Redesigning an antibody Fv against a DUF6922 protein

The target is a DUF6922 domain-containing protein from Capnocytophaga canis.

Target sequence: MNKDYQIVDFFPNWMFWEYDVSKLSFKEDKKLIIERVLNHSTLENLPQNIAILERLYNKKYITKVAVNSKSIYGNENIEFIALRYNVSPKKFYRYINQFYE

Starting heavy chain (HC) and light chain (LC), each numbered sequentially: VH: EVQLQESGPSLVKPSQTLSLTCSVTGDSISSLAWSWIRKFPGNKLEYMGYINLEESADYHPSLKSRISITRDTSKNQYYLQLNSVTTEDTATYYCASDMGKVWGAGTTVTVSS VL: DIVLTQSPATLSVTPGDSVSLSCRASQSVFWLLHWYQQKSHESPRLLIKYGSQLESGIPSRFSGSGSGTDFTLSINSVETEDFGMYFCQQLFDEQATFGGGTKLEIK

A model of the two together, with the target as the first chain:
């Protein structure tokens, strides 16, 4: 077993398709990793992928990245993330408010 | 193969601080989160908390006021400190890694006068 | 607080029997549920992760099913080394609550 884990041990390569994932660093690229995982998870996989992120990163930092990101789409994902971290879905840049009209 | 081993006192007096060490050896999961779990008499397990890659800790709410989990990467160790113990803290304490994939052997701590 | 209720508390079986162990959560934990085995004088051993994913090195006679609030660990044709305690754990919140356990014992 290697001493160090790689991103592909936890998350699929296609979430990072334009990068050489072997050169991404959990420490140096944490904002990118959080954004890609939160954006590209299906709703079915999102809870377990968030659990993995929380073992890697501080929960308050994950929340900060999520709320401040312009790269996280999908109301269902946003609603789950918002529920998990007890923030309003309306704080997310890409949240589409269903109550208009 | 990654191995975890708990060490520390087997007997602690009430009101004192319990301090335990988890030593990590072998093929390591060195970048991952590390946790403490305890098993009470009667086979009840309690997740106590973890320390993650960034040395940020998160704790069971009932323990938050008296628990500290820290690590020393130079020694490949992480630590549990539990303040103000009572007899109800008597348990077998385990360290574990990577969402429960690897567990230490456990160390039994008795809190008694 | 999320409560995990395991049933039955004790299950007495003969080797070769097939069994199912239940874990019920007081609210949805989605798929964030692990199953562990703990034999006498041993540390817990991860069997099933995320409701249904068999951990590497665990025999295929073990399987997990369910999501949300109702989860099942199944053992097809119990072997003598399978006797011991079985625990579920939810991973949805910071309490990471364990169930009370099911003791699997020889009849």
């Amino acid at each position: 077993m290697n001493k160090d884990y790689q991103i592909v041990d936890f998350f699929p390569n296609w979430m990072f398709w334009e990068y050489d994932v072997s050169k991404l660093s959990f420490k140096e690229d944490k904002k990118l990793i959080i954004e890609r995982v939160l954006n590209h998870s299906t709703l079915e996989n999102l809870p377990q992928n968030i659990a993995i992120l929380e073992r890697l990163y501080n929960k308050k930092y994950i929340t900060k990245v999520a709320v401040n990101s312009k790269s996280i789409y999908g109301n269902e994902n946003i609603e789950f993330i918002a529920l998990r971290y007890n923030v309003s879905p309306k704080k997310f840049y890409r949240y589409i408010n269903q109550f208009y009209e | 193969e990654v191995q975890l081993q708990e060490s520390g006192p087997s007997l602690v007096k009430p009101s004192q601080t319990l301090s335990l060490t988890c030593s990590v050896t072998g093929d390591s999961i060195s970048s991952l989160a590390w946790s403490w779990i305890r098993k009470f008499p009667g086979n009840k397990l309690e997740y106590m908390g973890y320390i993650n890659l960034e040395e940020s800790a998160d704790y069971h709410p009932s323990l938050k006021s008296r628990i500290s989990i820290t690590r020393d990467t130079s020694k490949n160790q992480y630590y549990l400190q539990l303040n103000s113990v009572t007899t109800e803290d008597t348990a077998t304490y385990y360290c574990a890694s990577d969402m429960g994939k690897v567990w230490g052997a456990g160390t039994t701590v008795t809190v008694s006068s | 607080d999320i409560v995990l209720t395991q049933s039955p508390a004790t299950l007495s079986v003969t080797p070769g029997d097939s069994v199912s162990l239940s874990c019920r959560a007081s609210q949805s934990v989605f798929w964030l549920l692990h199953w562990y085995q703990q034999k006498s004088h041993e540390s817990p051993r991860l069997l099933i992760k995320y409701g249904s994913q068999l951990e590497s090195g665990i025999p295929s006679r073990f399987s997990g099913s369910g999501s949300g609030t109702d989860f099942t660990l199944s053992i097809n044709s119990v072997e003598t080394e399978d006797f011991g305690m079985y625990f579920c754990q939810q991973l949805f919140d910071e309490q990471a609550t364990f169930g009370g356990g099911t003791k699997l014992e020889i009849k």

All structures and binding changes here are a model's predictions, not measurements.

The first candidate combines HC Ser28→Glu, Ser31→Tyr and Glu54→Trp, and it underperforms the starting design in silico. HC Glu54, in CDR-H2, originally forms a salt bridge with target Lys30 and rests against target Tyr57, while the two CDR-H1 serines hardly engage. Tryptophan cannot keep that charge pair, which may be why the model finds no convincing placement. The starting design remains the baseline.

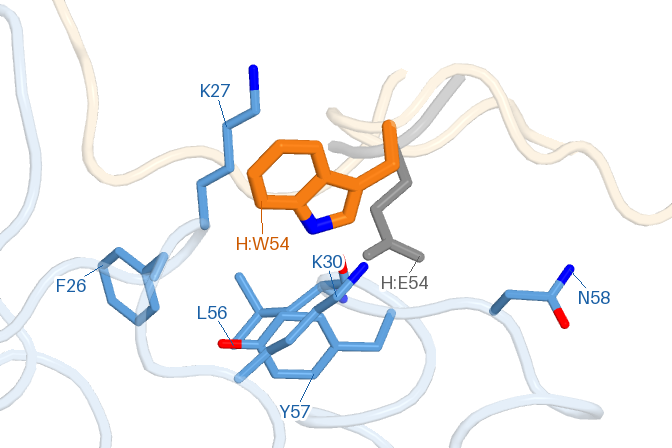
HC Glu54→Trp near target Lys30 and Tyr57, overlaid on the baseline pose, with the old side chain gray, the new one orange and target residues blue. In every panel, a dashed line is a polar contact in that particular model; the text counts only contacts that most of the models share.

Next come HC Glu54→Asn and Ser56→Tyr, whose predicted effect is negative. The charge facing target Lys30 disappears again, and a bulky ring replaces the serine that hydrogen-bonds to target Asn58. Either could matter, but the new complex is too uncertain to interpret.

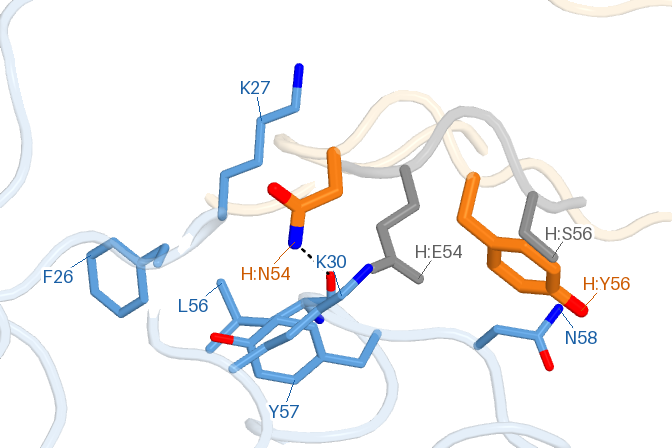
HC Glu54→Asn and Ser56→Tyr beside target Lys30, Tyr57 and Asn58.

HC Ser30→Gly with LC Phe30→Val and Asp93→Glu is predicted to be harmful. Of these positions, only LC Phe30 in CDR-L1 has substantial contacts, lying against target Pro47 and Phe80. Valine may be too short to cover that patch, though there is no reliable structure to check.

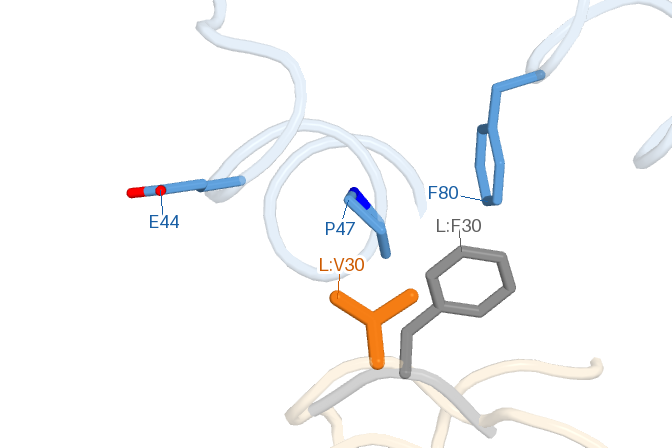
LC Phe30→Val on the baseline pose, with target Glu44, Pro47 and Phe80.

A candidate carrying HC Asp27→Tyr, Leu32→Val, Asp98→Leu and Met99→Tyr underperforms in silico. In the baseline, HC Leu32 meets target Tyr5 and Phe10, and HC Met99 lies along target Arg55. Shortening one and stiffening the other could spoil the fit, but the model cannot place this variant with confidence.

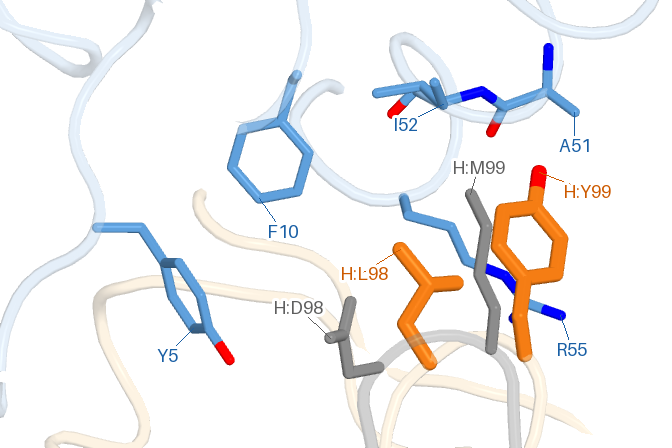
HC Met99→Tyr and Asp98→Leu on the baseline pose, near target Tyr5, Phe10 and Arg55.

For HC Asp27→Leu and Ser30→Val plus LC Phe30→Asp, the predicted effect is negative. The two HC residues contribute little contact beforehand. No dependable pose emerges, but a plausible cost is putting a carboxylate where LC Phe30 covers the nonpolar target residues Pro47 and Phe80.

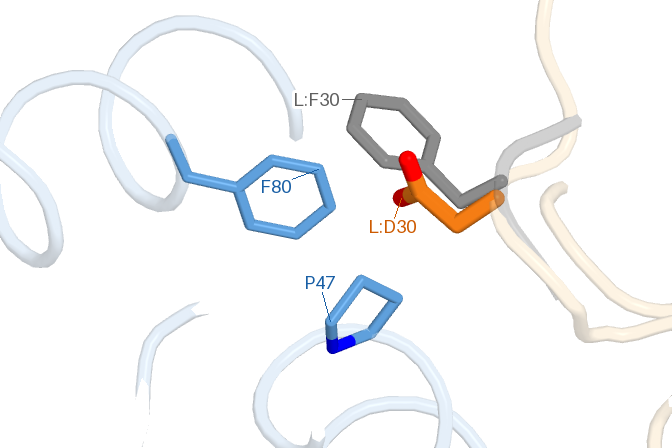
LC Phe30→Asp on the baseline pose, facing target Pro47 and Phe80.

HC Ile29→Leu together with LC Leu32→Phe, Tyr50→Phe and Glu94→Pro is predicted to be harmless, with no clear gain, so the baseline stays. HC Leu29 engages target Asn2 and Tyr5, while LC position 32 trades target Pro47 and Gln48 for Phe80 and Arg84. LC Phe50 still meets target Gln48 without its hydroxyl. LC Pro94 has no lasting contact, and HC Ser56 loses its packing against target Asn58, so gains and losses may cancel.

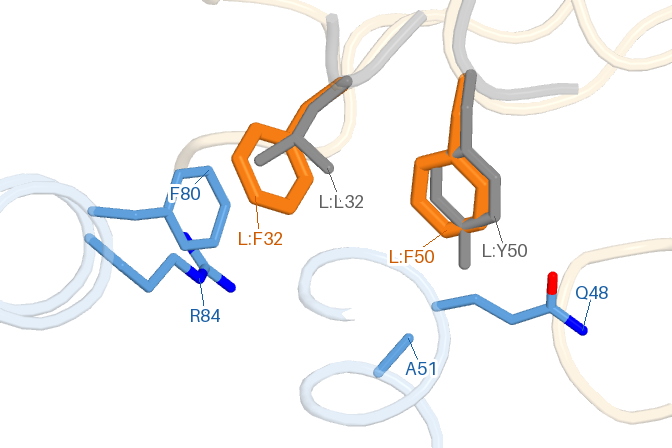
LC Leu32→Phe and Tyr50→Phe in the new pose, with target Gln48, Phe80 and Arg84.

On its own, HC Asn52→Asp underperforms in silico. This CDR-H2 asparagine sits against target Arg55 and hydrogen-bonds to the backbone of target Tyr57. Aspartate has nearly the same shape, but it is charged and its side chain cannot donate a hydrogen bond. The variant's placement is unresolved, yet the outcome suggests that the neutral amide matters.

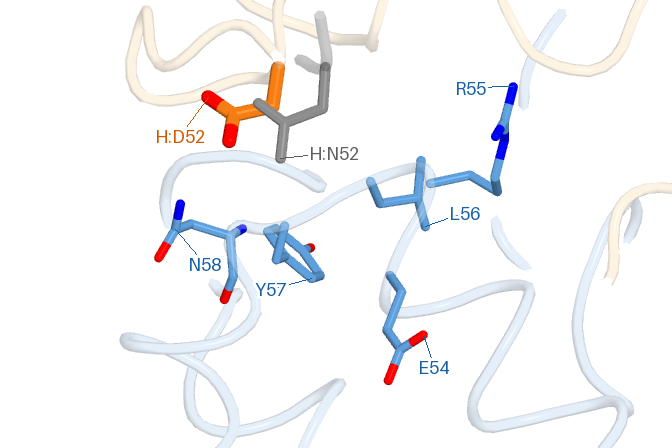
HC Asn52→Asp alongside target Arg55, Leu56 and Tyr57.

Pairing HC Asp98→Lys with LC Phe92→Asp is predicted to be harmful. HC Asp98, in CDR-H3, has no steady partner, whereas LC Phe92, in CDR-L3, touches target Phe80 and bonds through its backbone to target Arg84. Losing the ring may hurt, as may a positive charge near target Arg55. Without a trustworthy pose, both remain guesses.

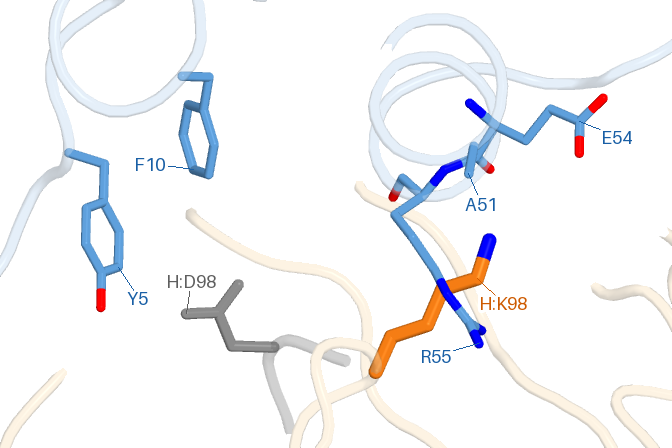
HC Asp98→Lys on the baseline pose, near target Phe10, Glu54 and Arg55.

The combination of HC Ser31→Asn, Asn52→Asp, Ser56→Asp and Met99→Phe has a negative predicted effect. It alters side chains that meet target Arg55, Tyr57 and Asn58, and the model settles on no clear arrangement. HC Asn52→Asp is already unfavorable alone, so this says little about the other replacements.

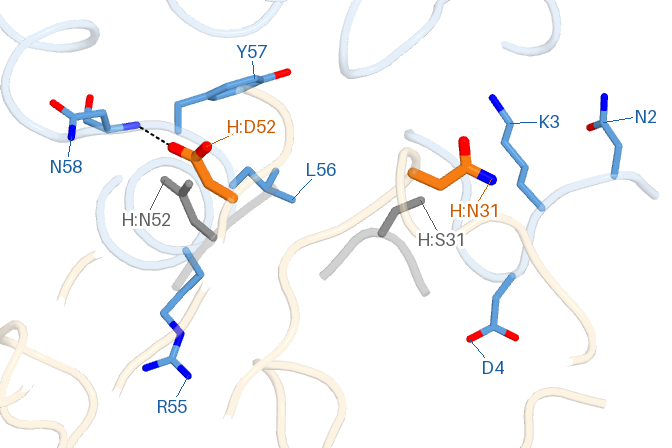
HC Asn52→Asp and Ser31→Asn, with target Asn2 to Asp4 and Arg55 to Asn58.

With HC Asp98→Phe and LC Phe30→Tyr, the design outperforms the baseline in silico, and both replacements carry forward. Where the aspartate has no stable contact, HC Phe98 nestles among target Phe10, Phe26, Arg55 and Leu56. LC Tyr30 keeps target Pro47 but leaves Phe80. The whole antibody shifts: HC Val2 and Asp27 gain hydrogen bonds near the target's N-terminus, while HC Asn52 loses its bond to target Tyr57 and HC Asp58 its salt bridge to target Lys59. Burying a ring in a largely hydrophobic patch is an appealing explanation, although neither replacement is tested alone here.

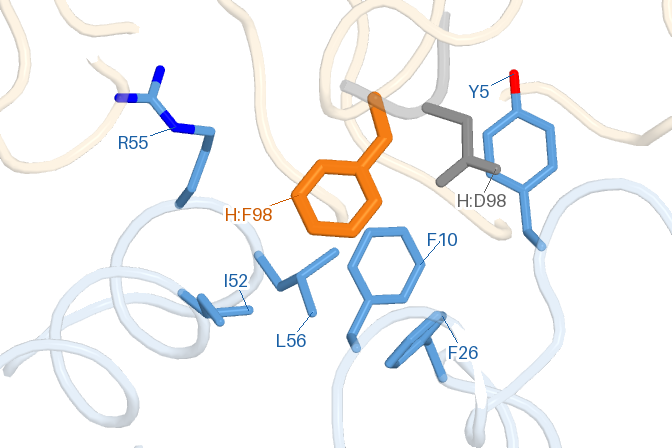
HC Asp98→Phe in the new pose, among target Phe10, Phe26, Arg55 and Leu56.

Adding HC Ser28→Gln and Ser31→Asn with LC Tyr30→Trp and Trp31→Lys is predicted to be helpful, and this becomes the baseline. The new HC residues only graze the target around Lys27, though neighboring HC Ser30 now leans on that lysine. LC Trp30 stays on target Pro47. LC Lys31 keeps the backbone hydrogen bond to target Gln48 but gives up contact with target Glu44. These modest changes do not clearly explain the gain.

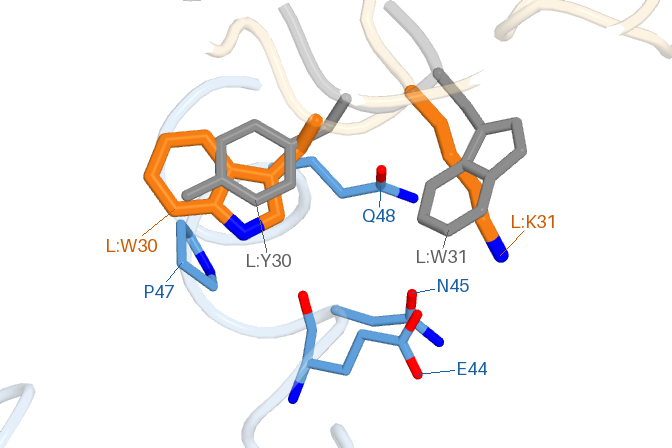
LC Trp31→Lys and Tyr30→Trp beside target Glu44, Asn45, Pro47 and Gln48.

The single replacement HC Lys101→Tyr has a negative predicted effect and is dropped. This CDR-H3 lysine forms a salt bridge with target Asp9, hydrogen-bonds to the backbone of target Asp4 and lies against target Tyr5. Tyrosine touches target Tyr5 and Phe10 but makes neither polar link, and HC Ser97 and LC Tyr50 lose their packing against those same rings. Aromatic contact seems a poor substitute for a well-placed charge here.

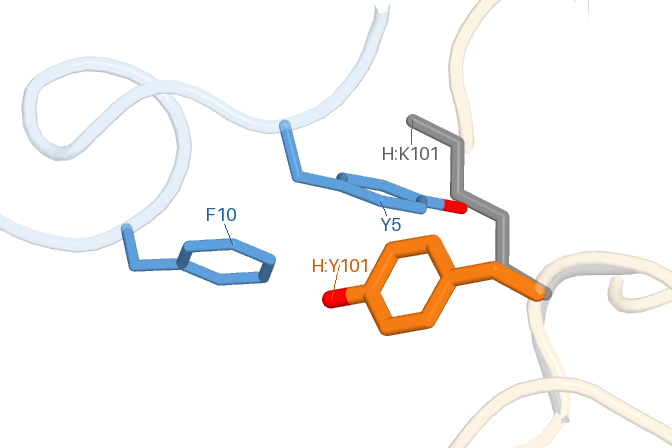
HC Lys101→Tyr in the new pose, next to target Tyr5 and Phe10.

A candidate with HC Glu54→Asp and Met99→Phe plus LC Asp93→Ser and Glu94→Thr underperforms in silico. HC Asp54 retains the salt bridge to target Lys30 but loses a hydrogen bond to target Asn58, and both LC positions meet target Arg55 much as before. HC Phe99 extends beyond the methionine's contact with target Phe10 to reach Tyr5, Ile52 and Leu56. However, HC Phe98 loses target Phe10 and HC Leu32 loses target Phe26, so the extra ring may compete with its neighbors.

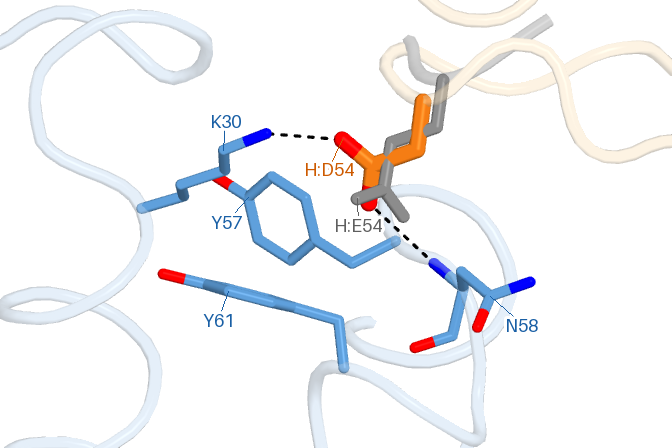
HC Glu54→Asp with target Lys30, Tyr57, Asn58 and Tyr61.

The predicted effect of HC Asp27→Arg with LC Leu32→Ser is neutral, and neither is kept. HC Arg27 hydrogen-bonds to the backbone of target Tyr5, where the aspartate only brushes target Asn2. The small LC serine surrenders leucine's packing against target Gln48 and Ile52, while LC Lys31 picks up polar links to target Glu44 and Asn45. The new bonds may simply offset the lost packing.

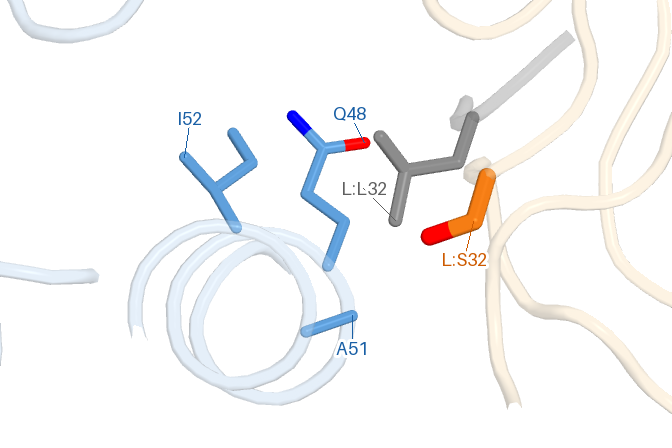
LC Leu32→Ser opposite target Gln48, Ala51 and Ile52.

LC Trp30→Tyr, made alone, is predicted to be helpful and joins the baseline. Both rings rest on target Pro47, and LC Lys31 actually loses packing against target Gln48, so the contacts offer no clear reason. The result does suggest that tryptophan's earlier arrival owed its success to the accompanying replacements.

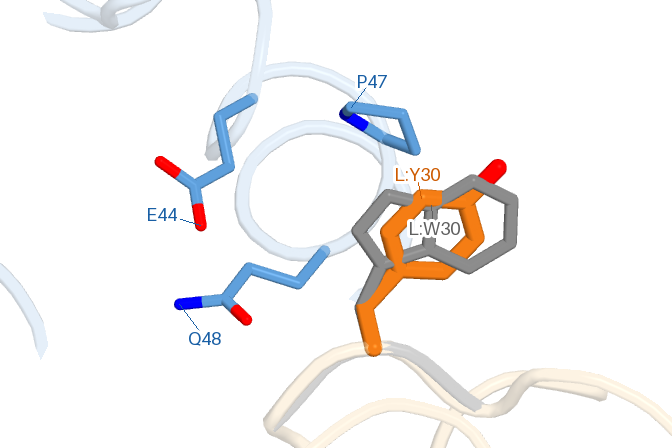
LC Trp30→Tyr near target Glu44, Pro47 and Gln48.

HC Leu32→Arg with Ser56→Asp underperforms in silico by a wide margin. HC Leu32 sits against the rings of target Tyr5 and Phe26, and HC Ser56 hydrogen-bonds to target Asn58. The variant yields no credible pose. Forcing a long, charged side chain into leucine's nonpolar site is a likely cost, though the aspartate may share the blame.

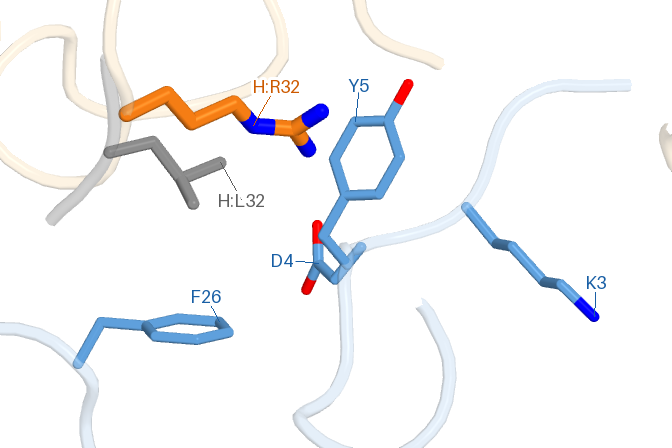
HC Leu32→Arg beside target Lys3, Asp4, Tyr5 and Phe26.

For HC Ala33→Pro with LC Gln53→Arg and Ala96→Ser, the predicted effect is positive, and all three are kept. HC Pro33 settles against target Leu56, whereas alanine only skims target Arg55. In CDR-L2, LC Arg53 replaces an unengaged glutamine and hydrogen-bonds to the backbone of target Val8 and Asp9, a job suited to a long donor side chain. LC Ser96 stays marginal, while LC Leu91 gains packing against target Arg55. Some contacts disappear, including those between HC Val2 and target Asp4, and no single replacement can be credited.

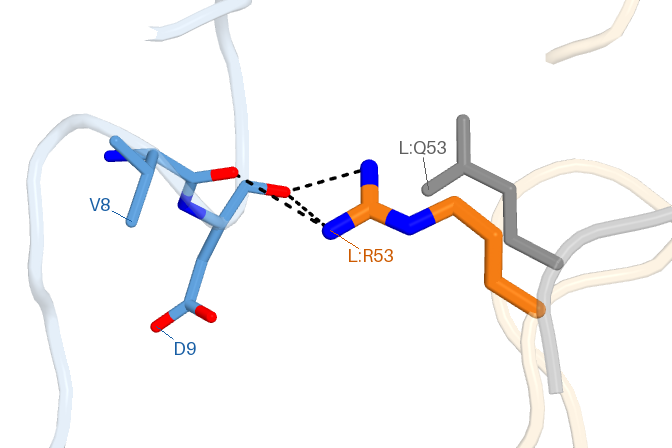
LC Gln53→Arg with target Val8 and Asp9.

This candidate is the best overall, with a confidently modelled interface, and it far outperforms the starting design in silico.

Final sequence: VH: EVQLQESGPSLVKPSQTLSLTCSVTGDQISNLPWSWIRKFPGNKLEYMGYINLEESADYHPSLKSRISITRDTSKNQYYLQLNSVTTEDTATYYCASFMGKVWGAGTTVTVSS VL: DIVLTQSPATLSVTPGDSVSLSCRASQSVYKLLHWYQQKSHESPRLLIKYGSRLESGIPSRFSGSGSGTDFTLSINSVETEDFGMYFCQQLFDEQSTFGGGTKLEIK

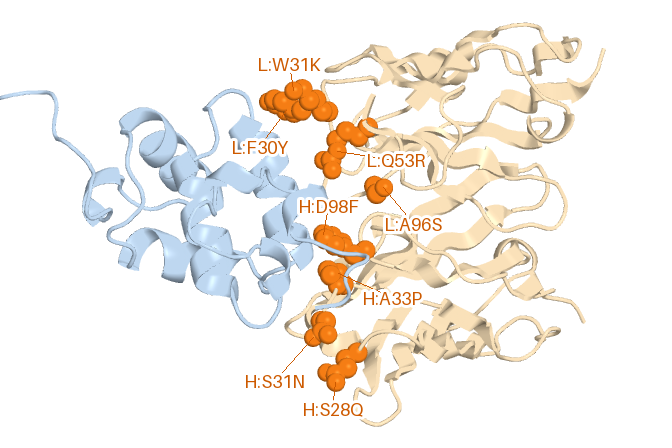
The final complex, with the target pale blue, the antibody pale orange and side chains that differ from the start as orange spheres.

The predictions favor a binder that covers the target's hydrophobic surface at Tyr5, Phe10, Phe26, Ile52 and Leu56. In the final model, HC Phe98 supplies a central ring, supported by nonpolar HC Leu32, Pro33, Leu53 and Met99 and by LC Leu32 and Tyr50. Target Pro47 and Gln48 take the rings of LC Tyr30 and Phe92, with tyrosine preferred over tryptophan at LC position 30.

Around that surface, the model favors matched polar groups. Positive HC Lys101, LC Lys49 and LC Arg53 gather at target Asp9, while HC Asn52, Glu54 and Ser56 hydrogen-bond to target Asn58 and the CDR-L3 backbone holds target Arg55. The clearest things to avoid, each tested alone, are aspartate at HC position 52 and tyrosine in place of HC Lys101. Grouped replacements argue more tentatively against a charge at HC position 32, an aromatic ring at HC position 99, changes to HC Glu54 or Ser56, and removing the ring at LC position 30 or 92.